# Designing a minibinder against a Sphingobacterium helix-turn-helix regulator

A leucine on one of the target's helices is the landmark of this site, with nonpolar neighbours beside it and charged residues further out. The target is a helix-turn-helix transcriptional regulator from Sphingobacterium, possibly just one domain of it, and the binder has 86 residues. Every structure and binding verdict here comes from computation rather than experiment.

Target sequence: MVQLSFTATYIINKIKFLRFVLGISAEQLSANISMSDSYISSVESMANKSQYPHAILIKIADVLGCTVRDFYPPDEILLENDGEYITKTIISLSNLEDVKKVLTGLIDDGYFSKSRAFEDITKYLHINGKPESTVVKKGLEWTIENGLLTMNDGKFIAG

Starting binder: NEEEEKEEFKELVRRISFAVWRALRKQGASSGDIFDEVEEIVEESGGDADKLIDLAISKFESSSGDPDVNAAILPPLRAIREERSQ

In silico complex, binder last:
């Protein structure tokens, strides 16, 4: 199993979460920071030790419309985990619990302030026609069961 | 060739999407609403790169909106159009 520092792993996951919420694919993010199309997905892979150099974090923050500081855990957590190495575990839309977190993030960002069809959601997450769509459908069912979204004529809306 | 033209169109869509996203996000627009707006422009263009960039520029030139948005979004779009005309 590949190992990375706690902080590097946290940053990779935070950026991946943010790009999902903002509707930005790994390929789009790679191109927008002037890297090869596979750069972001390579860093997100659990199969290697890749992590973002500081100069790249600056470019990513600019593209995502936030600050580099937004990618780091709170100072207390950062200091408590300094020097700790962990398994490089990266969120995935193939994992139902991760999908639930992403859907909650979309709700919090206001994505569902307008009615969204299933196809709209899969296009926004860049998974249209992919197996991850099945997991997102299960996550959407979870949002209905828990009162987070309502469904009307096959479309999903908050509130 | 046709495949090269499709890749150039995809690249243009990405560049326009980023410029629009960046400017409108500063104004507090929802990322989902920005995504929808860009999708509309792409669909209206019908896959024509010159039409795509002209539609994007026209949309923000005719706006009576915030001067800060115009200052943020129009220069990158105009640079893309000028680049293509060379």
């Amino acid at each position: 199993m590949v190992q990375l520092s706690f902080t590097a792993t946290y940053i990779i996951n935070k950026i991946k979460f943010l790009r999902f919420v903002l509707g930005i694919s790994a390929e789009q993010l790679s191109a927008n920071i002037s890297m090869s199309d596979s750069y972001i997905s390579s860093v997100e892979s659990m199969a290697n030790k890749s992590q973002y150099p500081h100069a790249i974090l600056i470019k990513i923050a600019d593209v995502l419309g936030c600050t580099v500081r937004d990618f780091y855990p709170p100072d207390e957590i950062l200091l408590e985990n300094d020097g700790e190495y962990i398994t490089k575990t990266i969120i995935s839309l193939s994992n139902l619990e991760d999908v639930k977190k992403v859907l909650t993030g979309l709700i919090d960002d206001g994505y569902f302030s307008k009615s969204r069809a299933f196809e709209d959601i899969t296009k926004y997450l860049h998974i249209n026609g992919k197996p991850e769509s099945t997991v997102v459908k299960k996550g959407l069912e979870w949002t209905i069961e828990n009162g987070l979204l309502t469904m009307n004529d096959g479309k999903f809306i908050a509130g | 060739n046709e495949e090269e033209e499709k890749e150039e169109f995809k690249e243009l869509v990405r560049r326009i999407s980023f410029a629009v996203w960046r400017a409108l996000r500063k104004q507090g627009a929802s990322s989902g609403d920005i995504f929808d707006e860009v999708e509309e422009i792409v669909e209206e263009s019908g896959g024509d790169a010159d039409k795509l960039i002209d539609l994007a520029i026209s949309k923000f030139e005719s706006s009576s909106g915030d001067p800060d948005v115009n200052a943020a979004i129009l220069p990158p779009l105009r640079a893309i159009r000028e680049e293509r005309s060379q």

That leucine is target Leu22, initially touched by binder Trp21 and Ser31. Each trial modifies the parent sequence, meaning the best design so far. Swapped residues always belong to the binder.

## The first helix and the loop

Trial 1 puts phenylalanine in place of Trp21, asparagine in place of Ser30, glutamine in place of Ser31 and glycine in place of Asp33. Predicted affinity drops sharply. In the parent, Trp21 covers target Leu22, Ile24, Val63, Leu64 and Gly65, while Asp33 pairs with target Lys114 and Arg116. The variant has no reliable placement, so new contacts cannot be read.

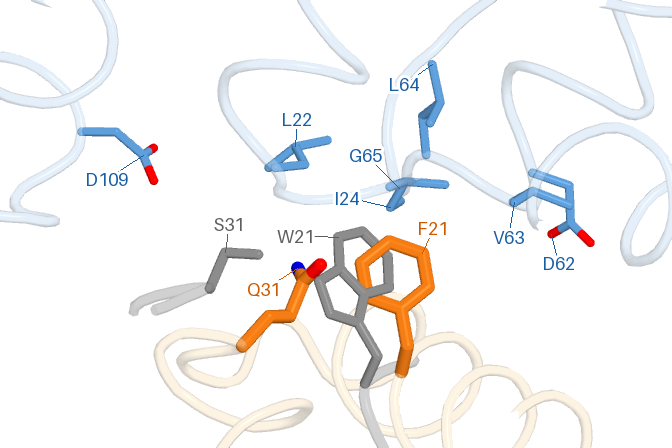
Phenylalanine in place of Trp21 and glutamine in place of Ser31, laid onto the parent's pose near target Leu22 and Ile24, with old side chains gray, new ones orange and target residues blue. Each close-up shows one of several predicted models, with close polar atoms joined by dashes; the text goes by what most predictions agree on, which may be fewer bonds.

Trial 2 uses methionine in place of both Phe18 and Ser31, isoleucine in place of Trp21 and asparagine in place of Arg25. This is thought to leave the binder far less able to bind. The docking becomes uncertain, perhaps because the swaps disturb both the aromatic packing and Arg25's salt bridge to target Asp109.

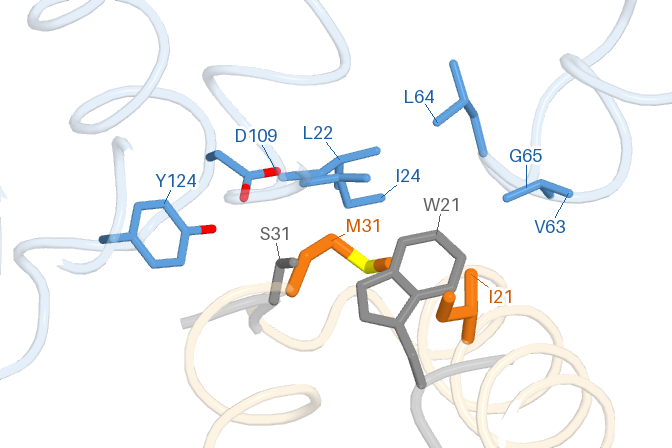
Isoleucine in place of Trp21 and methionine in place of Ser31, with target Leu22, Ile24 and Asp109.

Trial 3 tests isoleucine in place of Trp21 alone, which should bind much less tightly than the parent sequence. No dependable pose emerges, suggesting that this parent relies on the broad indole ring.

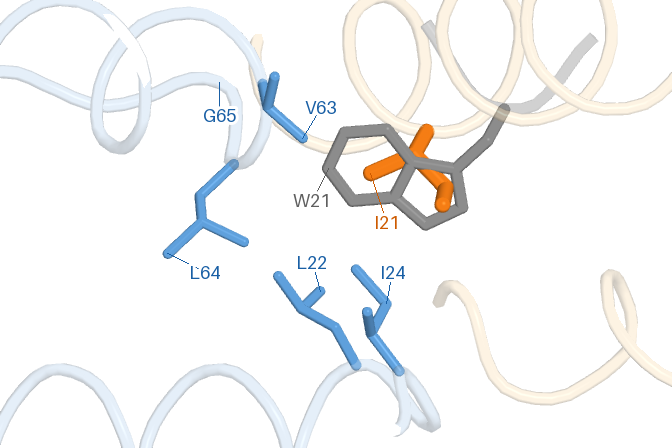
Isoleucine in place of Trp21, with target Leu22, Ile24, Val63 and Leu64.

Trial 4 has phenylalanine in place of both Arg14 and Arg25, and leucine in place of Arg22. By the model's reckoning, it is a far weaker binder. Arg14's contact with target Ala31 is at stake, and neutral replacements cannot keep the salt bridges from Arg22 and Arg25 to target Asp62 and Asp109. Without a credible pose, the blame stays shared.

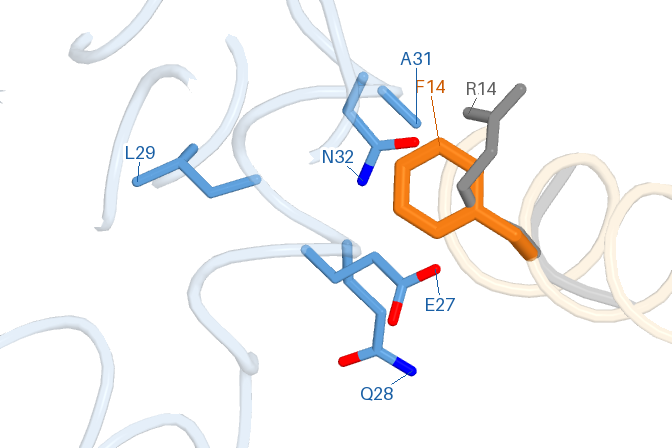
Phenylalanine in place of Arg14, laid onto the parent's pose near target Ala31 and Asn32.

## The loop and the second helix

In trial 5, the binder bearing proline in place of Ser30 is predicted to badly underperform the parent. Ser30 only grazes target Gly110, so contacts hardly explain why the docking turns uncertain. Proline's restriction of the loop backbone may matter.

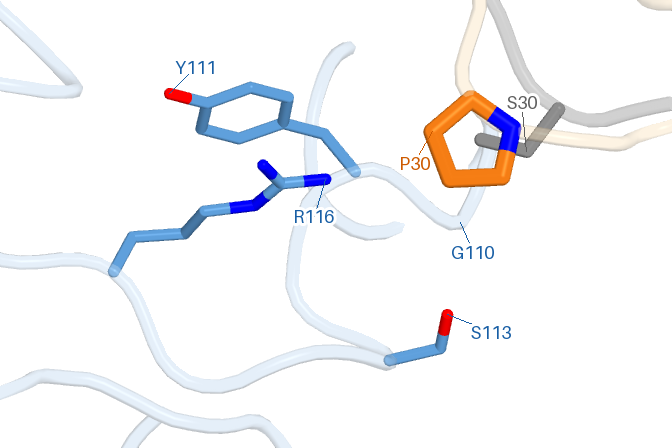
Proline in place of Ser30, with target Gly110 and Tyr111.

Trial 6 combines isoleucine in place of both Arg14 and Asp33, threonine in place of Ser31 and histidine in place of Phe35. Modelled binding deteriorates severely, and the complex is unresolved. The swaps remove Asp33's charge and alter the ring resting on target Tyr124, but neither change is isolated.

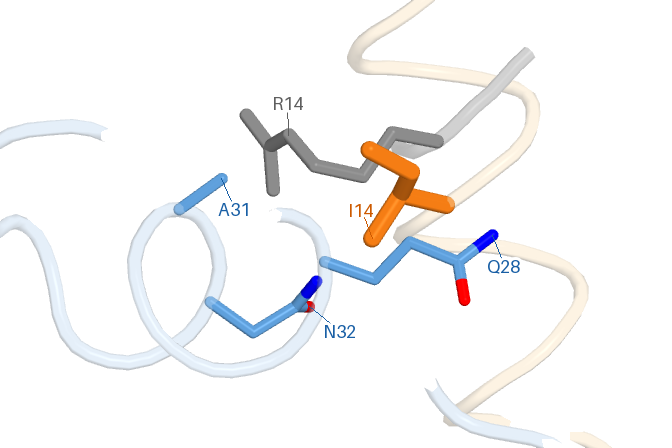
Isoleucine in place of Arg14, with target Gln28, Ala31 and Asn32.

Trial 7 tries glutamine in place of Phe35 alone, and predicted affinity falls steeply. No trustworthy pose remains. In this parent, a polar amide apparently cannot stand in for the ring against target Tyr124.

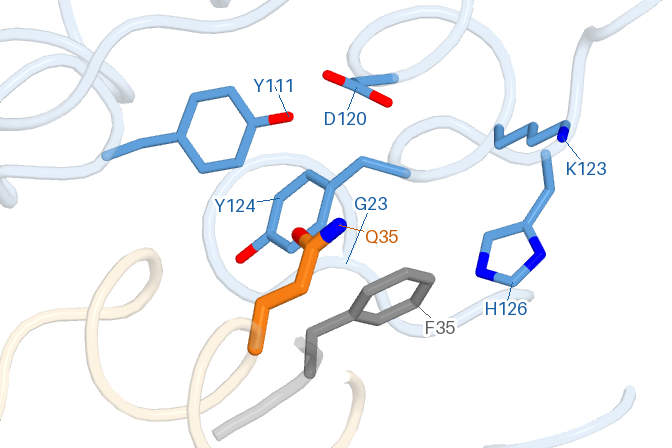
Glutamine in place of Phe35, with target Gly23 and Tyr124.

Trial 8 brings leucine in place of Arg14, methionine in place of Trp21 and valine in place of Phe35. The variant is thought to be much less able to bind. Its position is uncertain, possibly because smaller side chains replace the rings at target Leu22 and Tyr124.

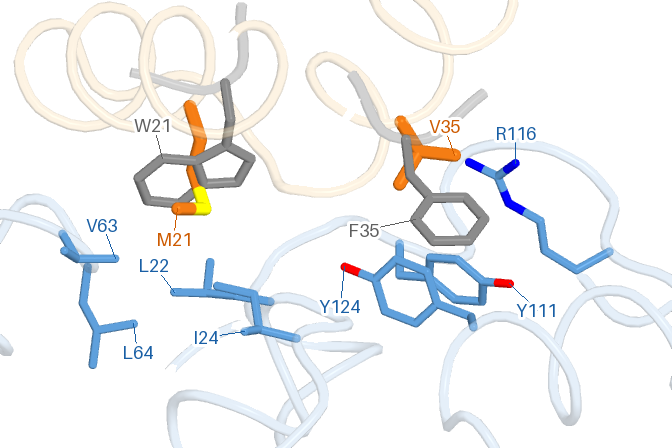
Methionine in place of Trp21 and valine in place of Phe35, with target Leu22 and Tyr124.

Trial 9 joins isoleucine in place of Arg14, arginine in place of Lys26, proline in place of Ser30 and glutamine in place of Phe35. It should bind more tightly, and becomes the parent sequence. Gln35 keeps the packing on target Tyr124 and adds a hydrogen bond to the target's Leu22 backbone, which phenylalanine's side chain cannot make. Pro30 settles against target Gly110, Ile14 brushes target Asn32, and Arg26, like the lysine, has no steady contact.

Elsewhere, binder Ser31's backbone bonds to target Asp109, and binder Asp36 and Glu39 gain salt bridges to target Lys114 and Lys123. Pro30 and Gln35 each scored poorly alone, so the gain seems to depend on the combination.

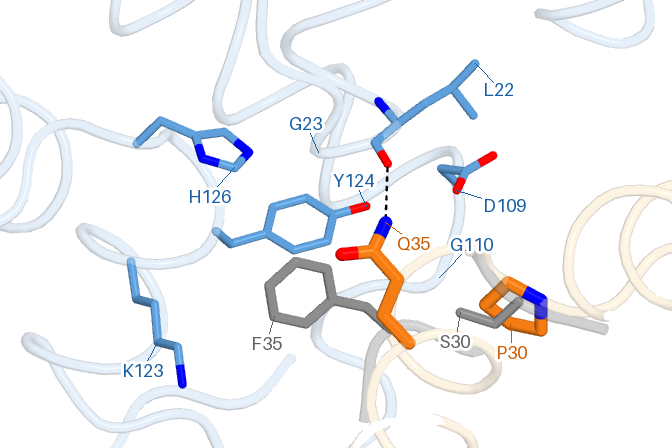
Glutamine in place of Phe35 and proline in place of Ser30, with target Leu22, Gly110 and Tyr124.

Trial 10 takes isoleucine in place of Trp21, threonine in place of Ser31 and leucine in place of Asp33. The model reckons it a stronger binder, and all three swaps carry forward. Ile21 keeps target Leu22 but gives up Leu64. Thr31 loses serine's bond to the Leu22 backbone, yet holds target Asp109 through both backbone and hydroxyl. Leu33 trades salt bridges for light contact around target Lys114 and Arg116.

Binder Phe18 spreads onto target Ile24, Gln28 and Leu29, while the Arg25 and Glu39 salt bridges and Pro30's packing disappear. The wider packing and firmer loop may explain why isoleucine is tolerated here, unlike in trial 3.

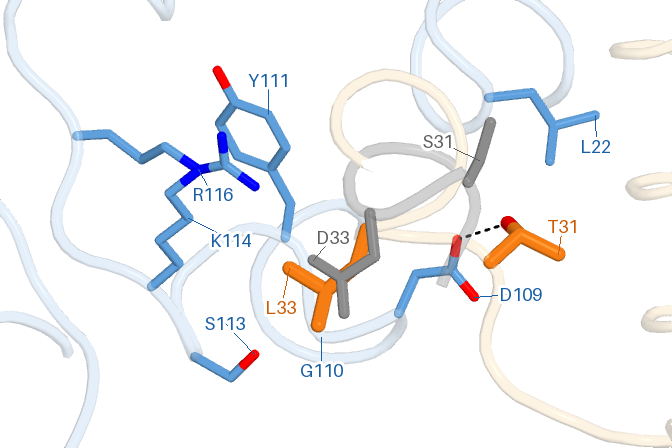
Threonine in place of Ser31 and leucine in place of Asp33, with target Leu22, Asp109 and Lys114.

## Along the first helix and its neighbours

In trial 11, the binder with lysine in place of Glu5 is expected to perform like the parent, which stays. Neither residue steadily touches the target, consistent with a charge reversal mattering little.

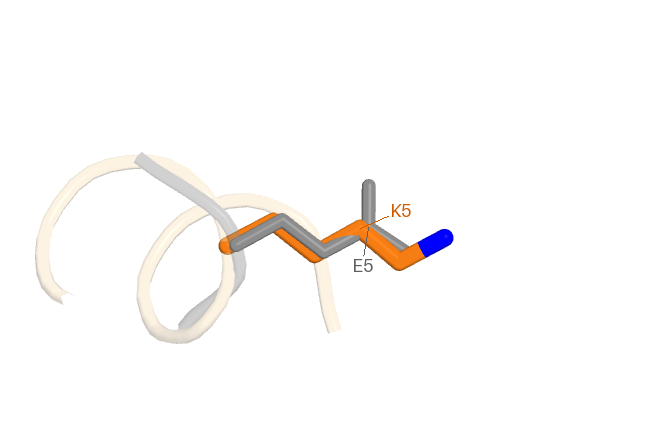
Lysine in place of Glu5, with no target residue close enough to draw.

Trial 12 sets leucine in place of Phe18, valine in place of Arg25, aspartate in place of Leu33 and lysine in place of Gln35. Computed binding deteriorates greatly, with no reliable pose. Phe18's packing and Gln35's hydrogen bond are both at risk. So is Arg25, which now lies along target Leu18, Leu22 and Gly65 and bonds to the Leu64 backbone, a job valine seems too short for.

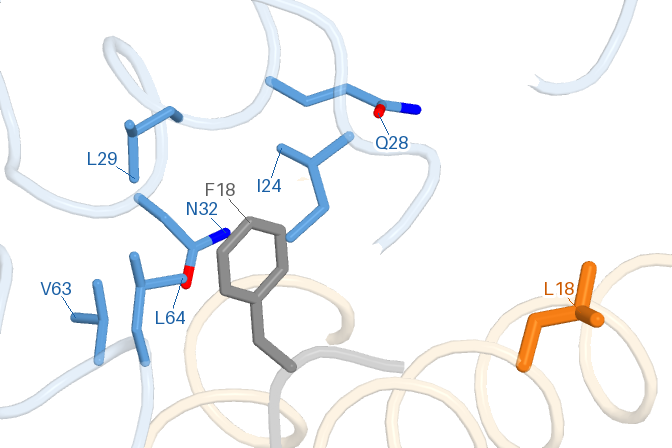
Leucine in place of Phe18, laid onto the parent's pose near target Ile24, Leu29 and Val63.

Trial 13 places isoleucine in place of Ser17. Predicted affinity goes up, making this the parent sequence. Neither residue has a steady target contact, though binder Gln35 gains a hydrogen bond to the target's Gly23 backbone. The effect is presumably indirect.

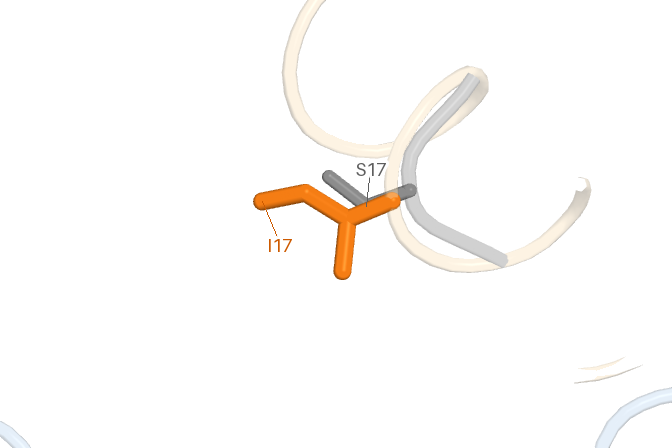
Isoleucine in place of Ser17, with no target residue close enough to draw.

## The helical face over target Leu22, Val63 and Asp62

Trial 14 has leucine in place of Phe18, phenylalanine in place of Ile21 and histidine in place of Thr31. The binder is thought to be far less able to bind. Leu18 misses target Gln28 and Leu29, and Phe21 exchanges target Ile24 for Leu64. His31 still bonds to target Asp109 but loses the backbone bond and the Leu22 packing. Binder Arg22 also leaves target Asp62, and binder Asp36's renewed bridge to target Lys114 apparently cannot compensate.

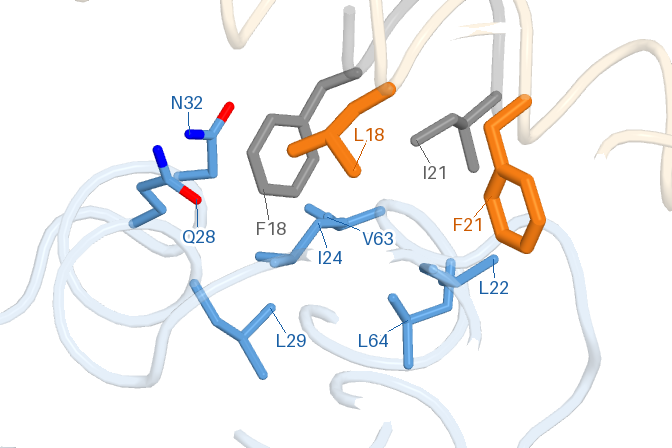
Leucine in place of Phe18 and phenylalanine in place of Ile21, with target Leu22, Ile24 and Leu29.

Trial 15 uses isoleucine in place of Phe18, histidine in place of Arg25 and arginine in place of Leu33. It should bind much less tightly than the parent. Ile18 retains only target Asn32. His25 keeps the bond to the target's Leu64 backbone but leaves Leu18 and Leu22 for Gly65 and Cys66. Arg33 merely skims target Lys114 and Arg116, where like charges may repel, and binder Gln35 loses its Leu22 bond.

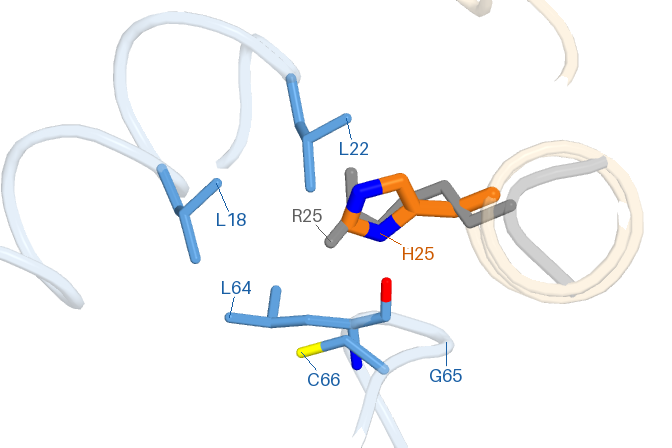
Histidine in place of Arg25, with target Leu18, Leu22, Leu64 and Cys66.

Trial 16 tests histidine in place of Arg22, and the model reckons it a far weaker binder. His22 keeps the bond to the target's Asp62 backbone and the contact with Gly65, but loses the salt bridge and the packing on Asp62 and Val63. Arginine's reach and charge probably both count.

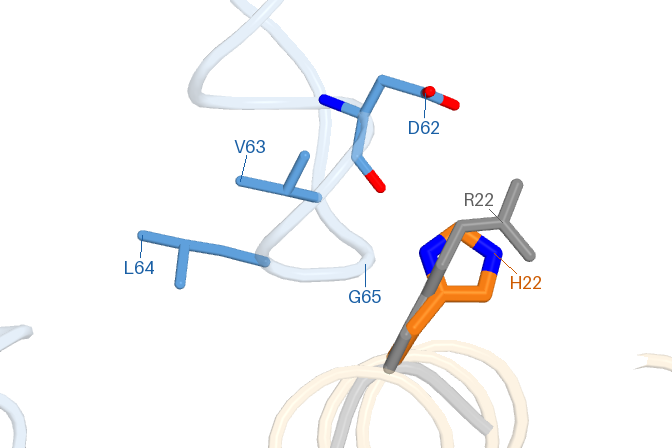
Histidine in place of Arg22, with target Asp62, Val63 and Gly65.

## The whole interface

The best design is that of trial 13, which includes the swaps from trials 9 and 10. It has a confidently modelled interface and is predicted to bind far better than the start.

Final binder: NEEEEKEEFKELVIRIIFAVIRALRRQGAPTGLIQDEVEEIVEESGGDADKLIDLAISKFESSSGDPDVNAAILPPLRAIREERSQ

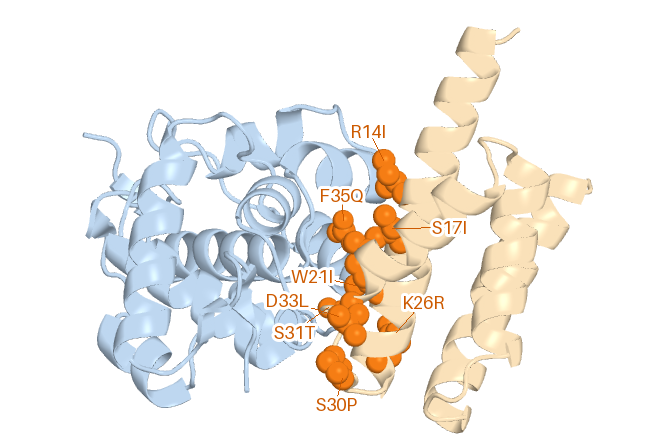
The final complex, with the target pale blue, the binder pale orange and side chains that differ from the start as orange spheres.

On the binder's first helix, the predictions favor an aromatic ring at position 18, spanning target Ile24 to Asn32 and Val63, and isoleucine at 21 against target Leu22 and Ile24. Arginine at 22 has the clearest support, pairing with target Asp62, which binder Arg26 also reaches in the final model. Arg25 supplies a long side chain for packing and a bond to the target's Leu64 backbone. Ile17 appears to help indirectly.

Beyond that helix, they favor a small hydroxyl residue at 31 for target Asp109, leucine at 33 against target Lys114, and glutamine at 35 for the target's Leu22 and Gly23 backbone and Tyr124. Binder Asp36 pairs with target Arg116 throughout the starting and final models.

The predictions argue against histidine at 22 and, from grouped swaps only, against shrinking Phe18 or Arg25 or adding bulk at 31. Also avoid transplanting Ile21, Pro30 or Gln35 singly, since each lowers predicted binding on its own in the starting design.